# Side-chain substitutions in a minibinder against a TIM barrel domain

A single tryptophan stands out in this binding site, which otherwise spans a helical face, neighbouring strands and acidic loop residues. The target is a xylose isomerase-like TIM barrel domain-containing protein from Micrococcales. Every structure and effect described here was predicted, and nothing was measured.

Target sequence: MPFAAQHGVRLVLEPLHPIFAADRAVISTLGQALTMAEQFESSAVGVVVDTYHVWWDPRLRSQIHRAGMEKRIASYQVCDWTLPLAADPLLSRGHVGDGYVDFASITNWIAATRYRGDVEVEIFNAEVWDAPAEATLATMVERYRRHVAPHL

Starting binder sequence: ERFKLKVVTSKDADPYVEALEKLGIKVKVTEDGDDVLLIFEFDDLSDEFRKAIVKLLKEEKVKRLSLIASR

A model of the two together, with the target as the first chain:
């Protein structure tokens, strides 16, 4: 990525859950993101692993290992799904532990790559959620500590 | 572990930064297109500390709020 390398900025590719695919060539799996990223140096192009988007992928374990081999994991982000699904997918983001995402397995796989970056919990959107912000923050911390932190 | 809050807003951040710094909170400010990213660290997870931060931010319509956990 000449543009990113010229500015000393790493370009980061984020696979998105297929529910967000319209009629476009979008990256829906970590494997697809890696195939693109691997055409460039790791310092120039990395990938995001966001559980909300990729938890469904039966190849996820092997693709996390692949991403780790050249230290391409730029960010690990955790979010769960609520059920039943809302008509608007953005309303289906839930607190870690509310849905079916297997945070223990995925986080163990991330840790096995020797990823030492931050973990981002992006599940609070004031325009989407009408819950009190204090309670939401306390829940985010408690659920991170319960379901994610032990596996790092 | 240490926690940071990441607040994404489209508003001038200076009053926010000043208010947070009066509470003893270091704030990093980054621009991302039309958005302003405020990142501030806290090690203390007391409900009182979190309520103070969230109360300060509640009066503005933030676009996103993320918790960033680090070691």
């Amino acid at each position: 990525m000449p543009f990113a390398a010229q500015h000393g900025v790493r370009l980061v590719l984020e696979p998105l859950h297929p529910i967000f695919a319209a009629d476009r060539a979008v990256i829906s799996t970590l494997g697809q993101a890696l195939t693109m990223a691997e055409q460039f140096e790791s310092s120039a192009v990395g990938v995001v692993v966001d559980t909300y988007h990729v938890w469904w992928d039966p190849r996820l374990r092997s693709q996390i290992h692949r991403a780790g081999m050249e230290k391409r994991i730029a960010s690990y982000q955790v979010c769960d799904w609520t059920l039943p699904l809302a008509a608007d997918p953005l309303l289906s983001r839930g607190h870690v532990g509310d849905g079916y995402v297997d945070f223990a397995s995925i986080t163990n796989w991330i840790a096995a790559t020797r990823y030492r970056g931050d973990v981002e919990v992006e599940i609070f959107n004031a325009e989407v959620w009408d819950a009190p912000a204090e309670a939401t923050l306390a829940t985010m911390v408690e659920r991170y500590r319960r379901h994610v932190a032990p596996h790092l | 572990e240490r926690f940071k809050l990441k607040v994404v807003t489209s508003k001038d951040a200076d009053p926010y930064v000043e208010a947070l710094e009066k509470l003893g909170i270091k704030v990093k400010v980054t621009e991302d297109g039309d958005d302003v990213l405020l990142i501030f660290e806290f090690d203390d997870l007391s409900d009182e500390f979190r309520k103070a931060i969230v109360k300060l931010l509640k009066e503005e319509k933030v676009k996103r709020l993320s918790l960033i956990a680090s070691r």

The tryptophan is W129. Binder positions run from 1 to 71, and every higher number belongs to the target. In the starting model, the binder's fourth strand paired with target V119 and V121, while its first strand and second helix lay against the helical face. Each variant was compared with the template, meaning the best design up to that point.

## 1. F3L and A69I

Binder F3, in the first strand, rested on target V141, Y144 and R145. A69, in the fourth, touched Y144 and made a backbone hydrogen bond with V119. Binding was evaluated for the pair, which was predicted neither to help nor to hurt appreciably. I69 kept alanine's contacts, while L3 only grazed V141. The template stayed.

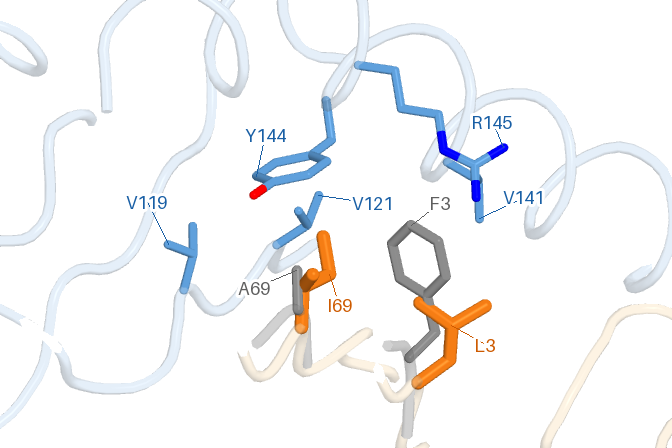
A69I and F3L near target V119, V141, Y144 and R145, with old side chains gray, new ones orange and target residues blue. Throughout, dashed lines are the polar contacts of just the one model drawn; the discussion ignores those that don't recur across predictions.

## 2. F3P

Proline replaced the same ring on V141, Y144 and R145. This binder was expected to bind less avidly than the template. P3 made no lasting contact, and binder E1 lost its salt bridge to R145. Proline lacks a backbone NH and may have disturbed the strand.

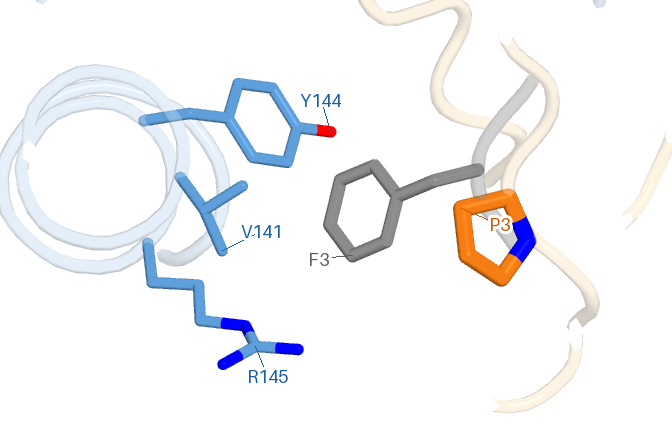
F3P beside target V141, Y144 and R145.

## 3. L65I and A69I

Fourth-strand L65 brushed target V121, I123, F124 and M140, while A69 met V119 and Y144. The substitutions were roughly neutral for predicted affinity. I65 reached W129 and formed a backbone hydrogen bond with I123, and I69 behaved like alanine. Lost contacts at binder F3, L45 and V54 may have offset the gains.

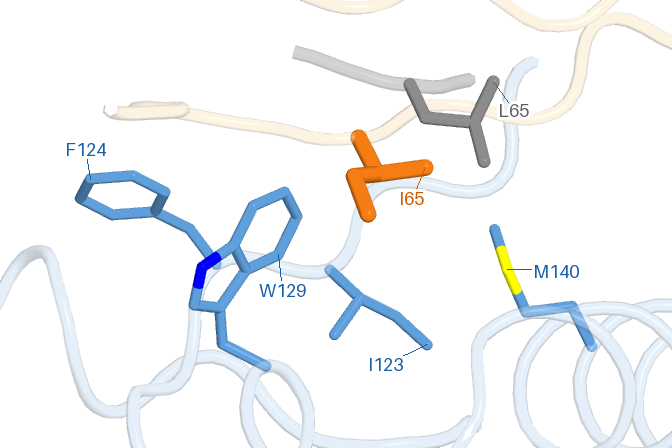
L65I among target I123, F124, W129 and M140.

## 4. L5V and V54N

First-strand L5 lay on target L137, and V54, in the second helix, on A133 and E134. With both substitutions, modelled recognition of the target improved, and this variant became the template.

V5 still touched L137, and N54 kept only E134. Binder F42 now reached L137 and V141, and the D43 backbone bonded to R145, although K6 and S66 let go of E120. A smaller residue at position 5 may have let the surfaces settle differently, but neither substitution was tested alone.

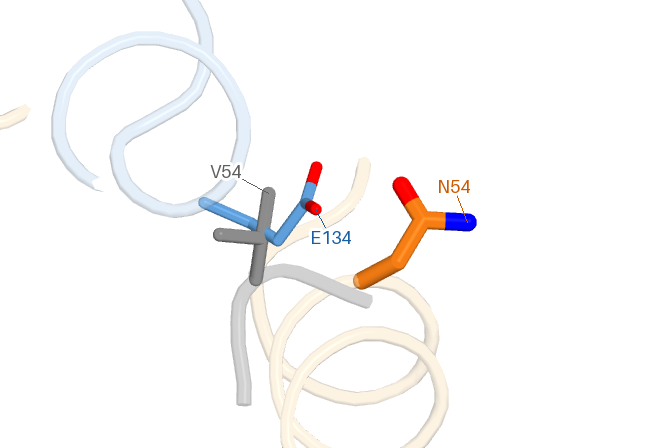
V54N near target E134, with the old binder laid onto the new pose.

## 5. L57Y and R64Y

Helical L57 touched target A133, and fourth-strand R64 made only glancing contact with E122 in this template. Under the two substitutions, computed affinity held about steady. Y57 lay against W129 and A133 and bonded to the W129 backbone, while Y64 covered E122, F124 and W129. Binder F3, D43 and D44 lost contacts with R145, perhaps cancelling any benefit.

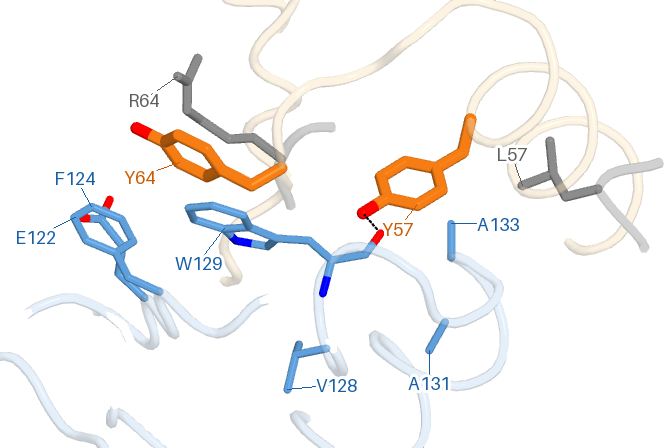
R64Y and L57Y around target E122, F124, W129 and A133.

## 6. F3W, L65M, I68D and S70Q

F3 covered target V141, Y144 and R145, and L65 now sat among A133, T136, L137 and M140. I68 touched D118, to which S70 was hydrogen bonded. Introducing all four substitutions gave a decline in predicted binding.

W3 lost R145, M65 lost T136, and Q70 touched D118 without the hydrogen bond. D68 put a negative charge beside D118 and E120. Repulsion is a plausible cause, though it was not isolated.

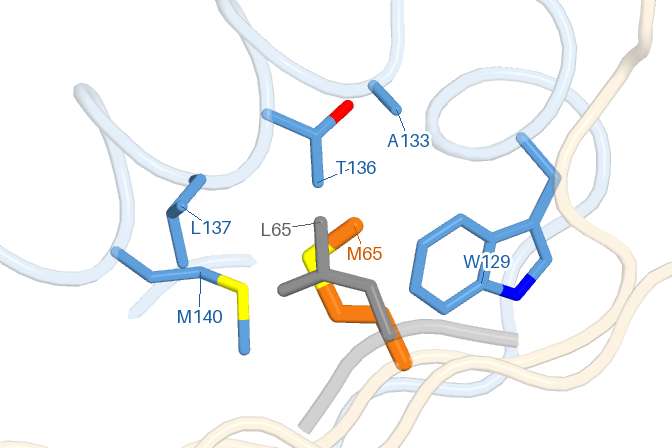
L65M among target A133, T136, L137 and M140.

## 7. L45V, K51N, I53V and A69I

Loop residue L45 touched target L137 and A138. In the second helix, K51 had no persistent partner and I53 lay on E134, while A69 still met V119 and Y144. Evaluated together, the substitutions were predicted to help binding greatly, and the variant became the template.

V45 shifted to A138 and V141, V53 added A133, and binder F49 reached L137. I69 added packing against V119, while N51 stayed free. The shorter side chains at 45 and 53 may have fitted the helix better. No single substitution can take the credit, and A69I had already appeared in two neutral variants.

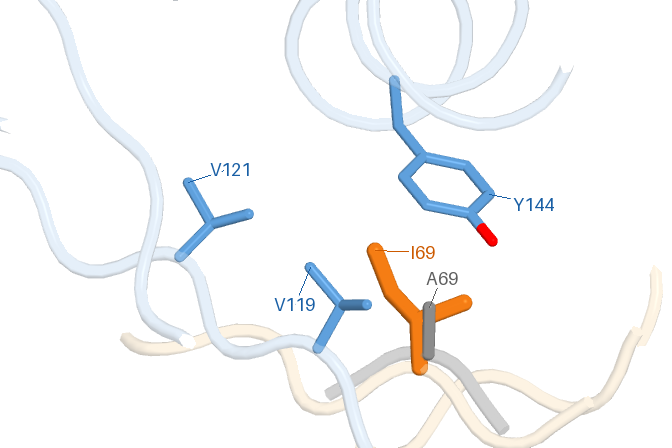
A69I beside target V119, V121 and Y144.

## 8. E1H and R71L

At the binder's ends, E1 formed a salt bridge with target R145, and R71 touched L152 and bonded to the Y115 backbone. This binder was expected to bind far less avidly than the template. H1 merely grazed Y144, and L71 lay on V119 and L152. The added hydrophobic contact apparently could not replace the lost polar links.

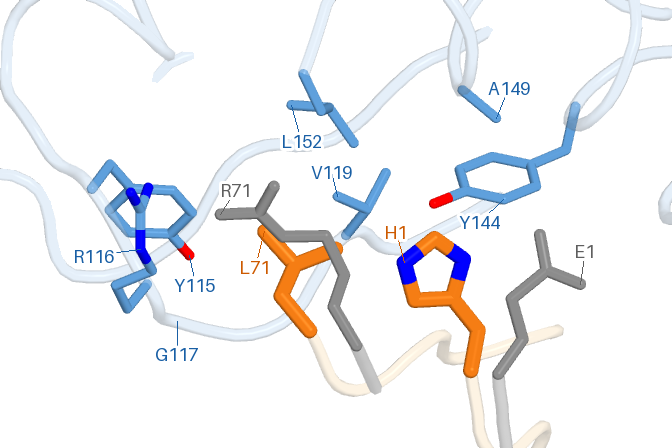
R71L and E1H near target Y115, V119, Y144 and L152.

## 9. D44E, N54E, R64Y and I68V

Loop residue D44 formed a salt bridge with target R145, and R64 now made one with E122. N54 touched E134, and I68 touched D118 and E120. The substitutions sharply reduced predicted affinity.

E44 and V68 kept their partners. Y64 traded its salt bridge for a hydrogen bond and contact with F124, and E54 brought like charge next to E134. Both changes probably suited this acidic surface poorly.

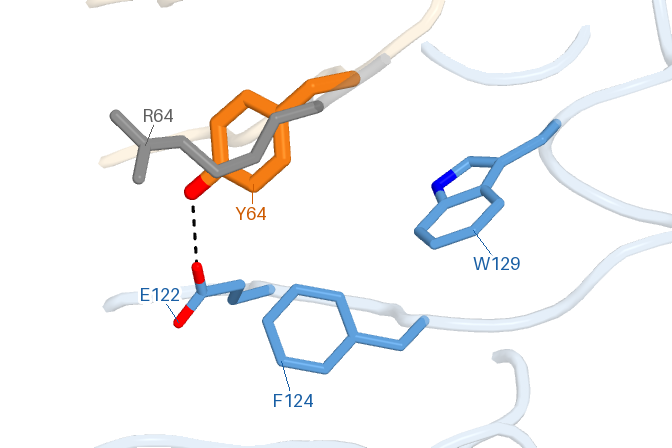
R64Y near target E122, F124 and W129.

## 10. R64Y

Here only R64, the salt-bridge partner of target E122, was replaced. Modelled recognition deteriorated. Y64 again bonded to E122 and touched F124, with no other contacts changing, which suggests that the charge pair was worth more than the ring. In neutral variant 5, arginine had no such bridge to lose.

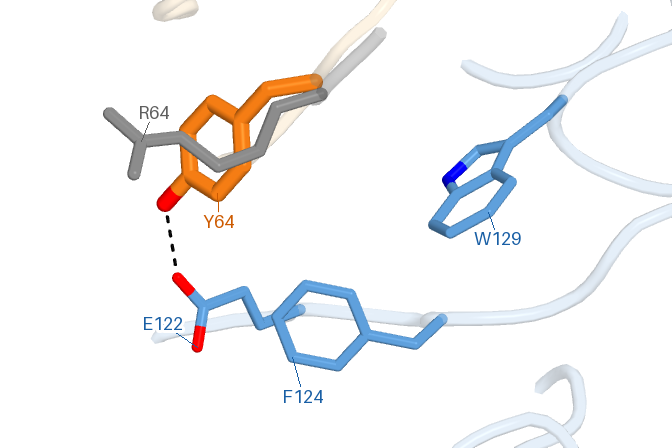
R64Y on its own, near target E122, F124 and W129.

## 11. K61I

Loop residue K61 formed a salt bridge with target D130. Under K61I, computed affinity went down steeply. I61 found no stable partner, and the D43 backbone bond to R145 also disappeared. Isoleucine has neither the charge nor the reach of lysine, which probably explains the loss.

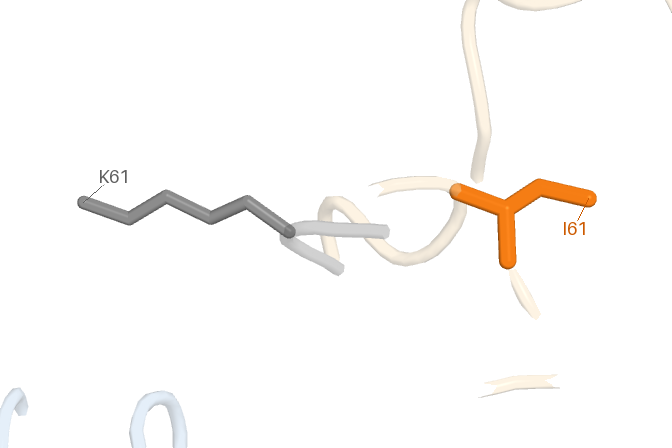
K61I, with the old binder laid onto the new pose and no target residue close enough to draw.

## 12. R50E and R64Q

Helical R50 touched target A138 and formed a salt bridge with E134, while R64 paired with E122. Introducing both substitutions brought a decline in expected binding. E50 moved to T136 and L137 and bonded to the backbone of L137 and A138, while Q64 touched N125. These contacts apparently did not compensate for the two bridges and that between binder D44 and R145, which also broke.

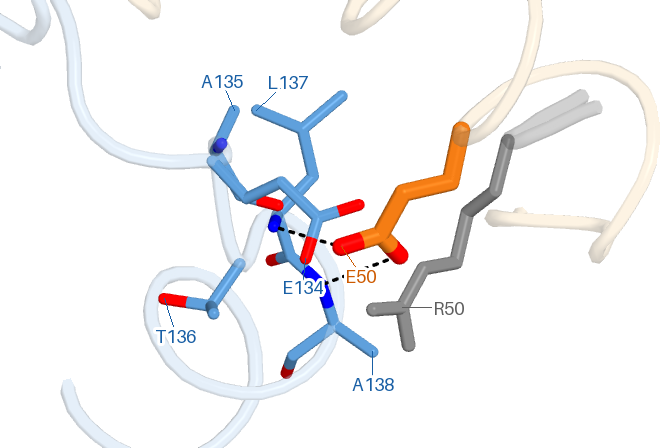
R50E along target E134, T136, L137 and A138.

## 13. D43A and V62G

The backbone of loop residue D43 bonded to target R145, and V62, in another loop, lightly touched W129 and A133. On evaluation, the pair was predicted to hurt binding badly. A43 only skimmed R145, G62 lost contact, and neighbouring K61 lost its bridge to D130. Glycine may have loosened that loop, although D43A could also have contributed.

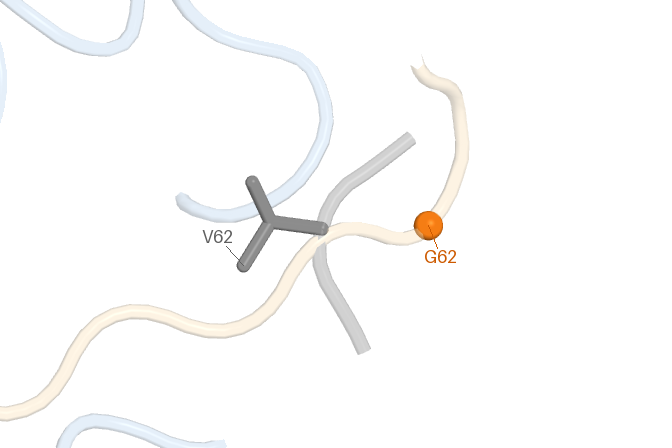
V62G, with the old binder laid onto the new pose and no target residue within drawing range.

## 14. D44T and K61R

D44 and K61 formed salt bridges with target R145 and D130, respectively. The substituted binder was expected to bind much less avidly than the template. Neither new residue held a contact, and binder V45 left A138 and V141. Arginine kept the charge but not the bridge, so geometry may matter at position 61 too.

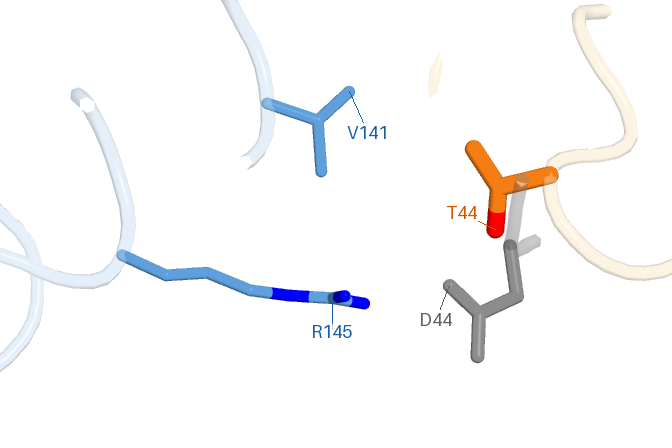
D44T near target V141 and R145.

## 15. L67Y

Fourth-strand L67 lay on target M140 and made a backbone hydrogen bond with V121. The substitution greatly reduced predicted affinity. Y67 kept both contacts and reached L137, but binder V5 lost L137, F42 lost V141 and F3 lost R145. The larger, more polar ring probably crowded the hydrophobic centre.

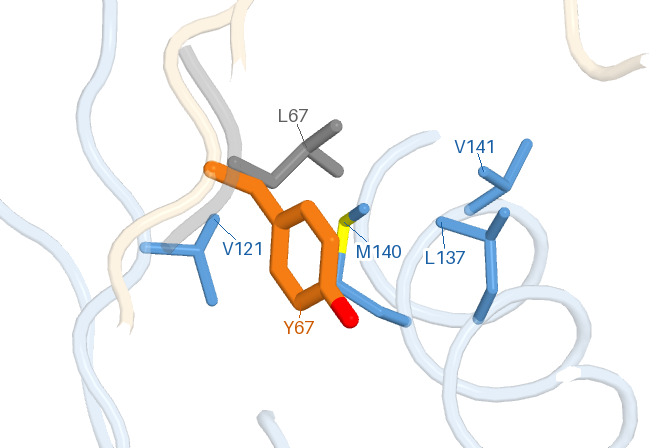
L67Y among target V121, L137, M140 and V141.

## 16. V5A

First-strand V5 rested on target L137. With alanine there, modelled recognition improved, and the variant became the template. A5 still touched L137, binder V53 now joined it, and K61 and V62 settled against D130 and W129. As in variant 4, trimming this position may have allowed a closer fit.

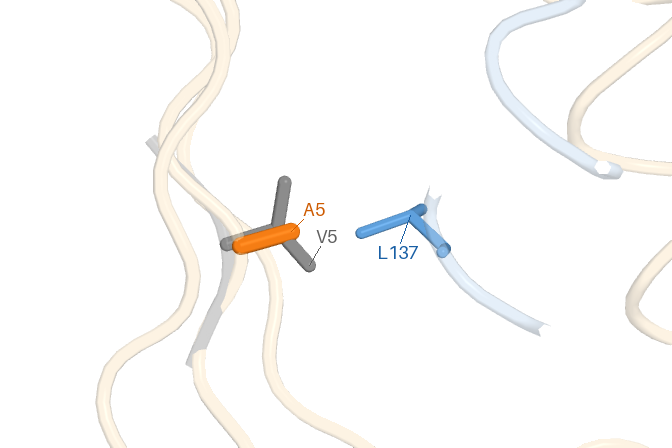
V5A beside target L137.

## What this target wants from a binder

Variant 16 was the best overall, with a confidently modelled interface and far better predicted binding than the start. It carried L5A, L45V, K51N, I53V, V54N and A69I.

Final binder sequence: ERFKAKVVTSKDADPYVEALEKLGIKVKVTEDGDDVLLIFEFDDVSDEFRNAVNKLLKEEKVKRLSLIISR

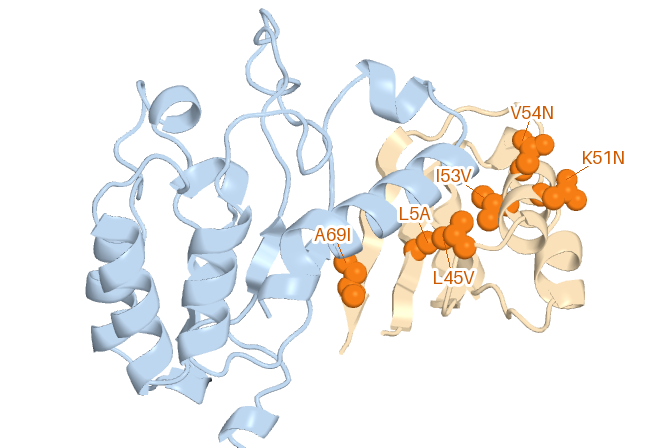
The final complex, with the target pale blue, the binder pale orange and side chains that differ from the start as orange spheres.

The predictions favor a binder strand whose backbone pairs with target V121 and V119 through positions 67 and 69, next to a snug hydrophobic patch on L137, M140 and V141. That patch was served by binder F3, F40, F42, F49, L65 and L67, together with small side chains: alanine at 5 and valines at 45 and 53.

Around it, the predictions favor complementary charges, with binder E1 and D44 facing target R145, R50 facing E134, K61 facing D130 and R64 facing E122. Binder S70 and R71 added hydrogen bonds to D118 and the Y115 backbone. Support is most direct for K61 and R64, each of which was replaced alone.

The models argue against proline at 3, tyrosine at 67 and giving up established salt bridges for extra packing. Less certainly, they disfavor glycine at 62 and acidic side chains near target D118, E120 or E134.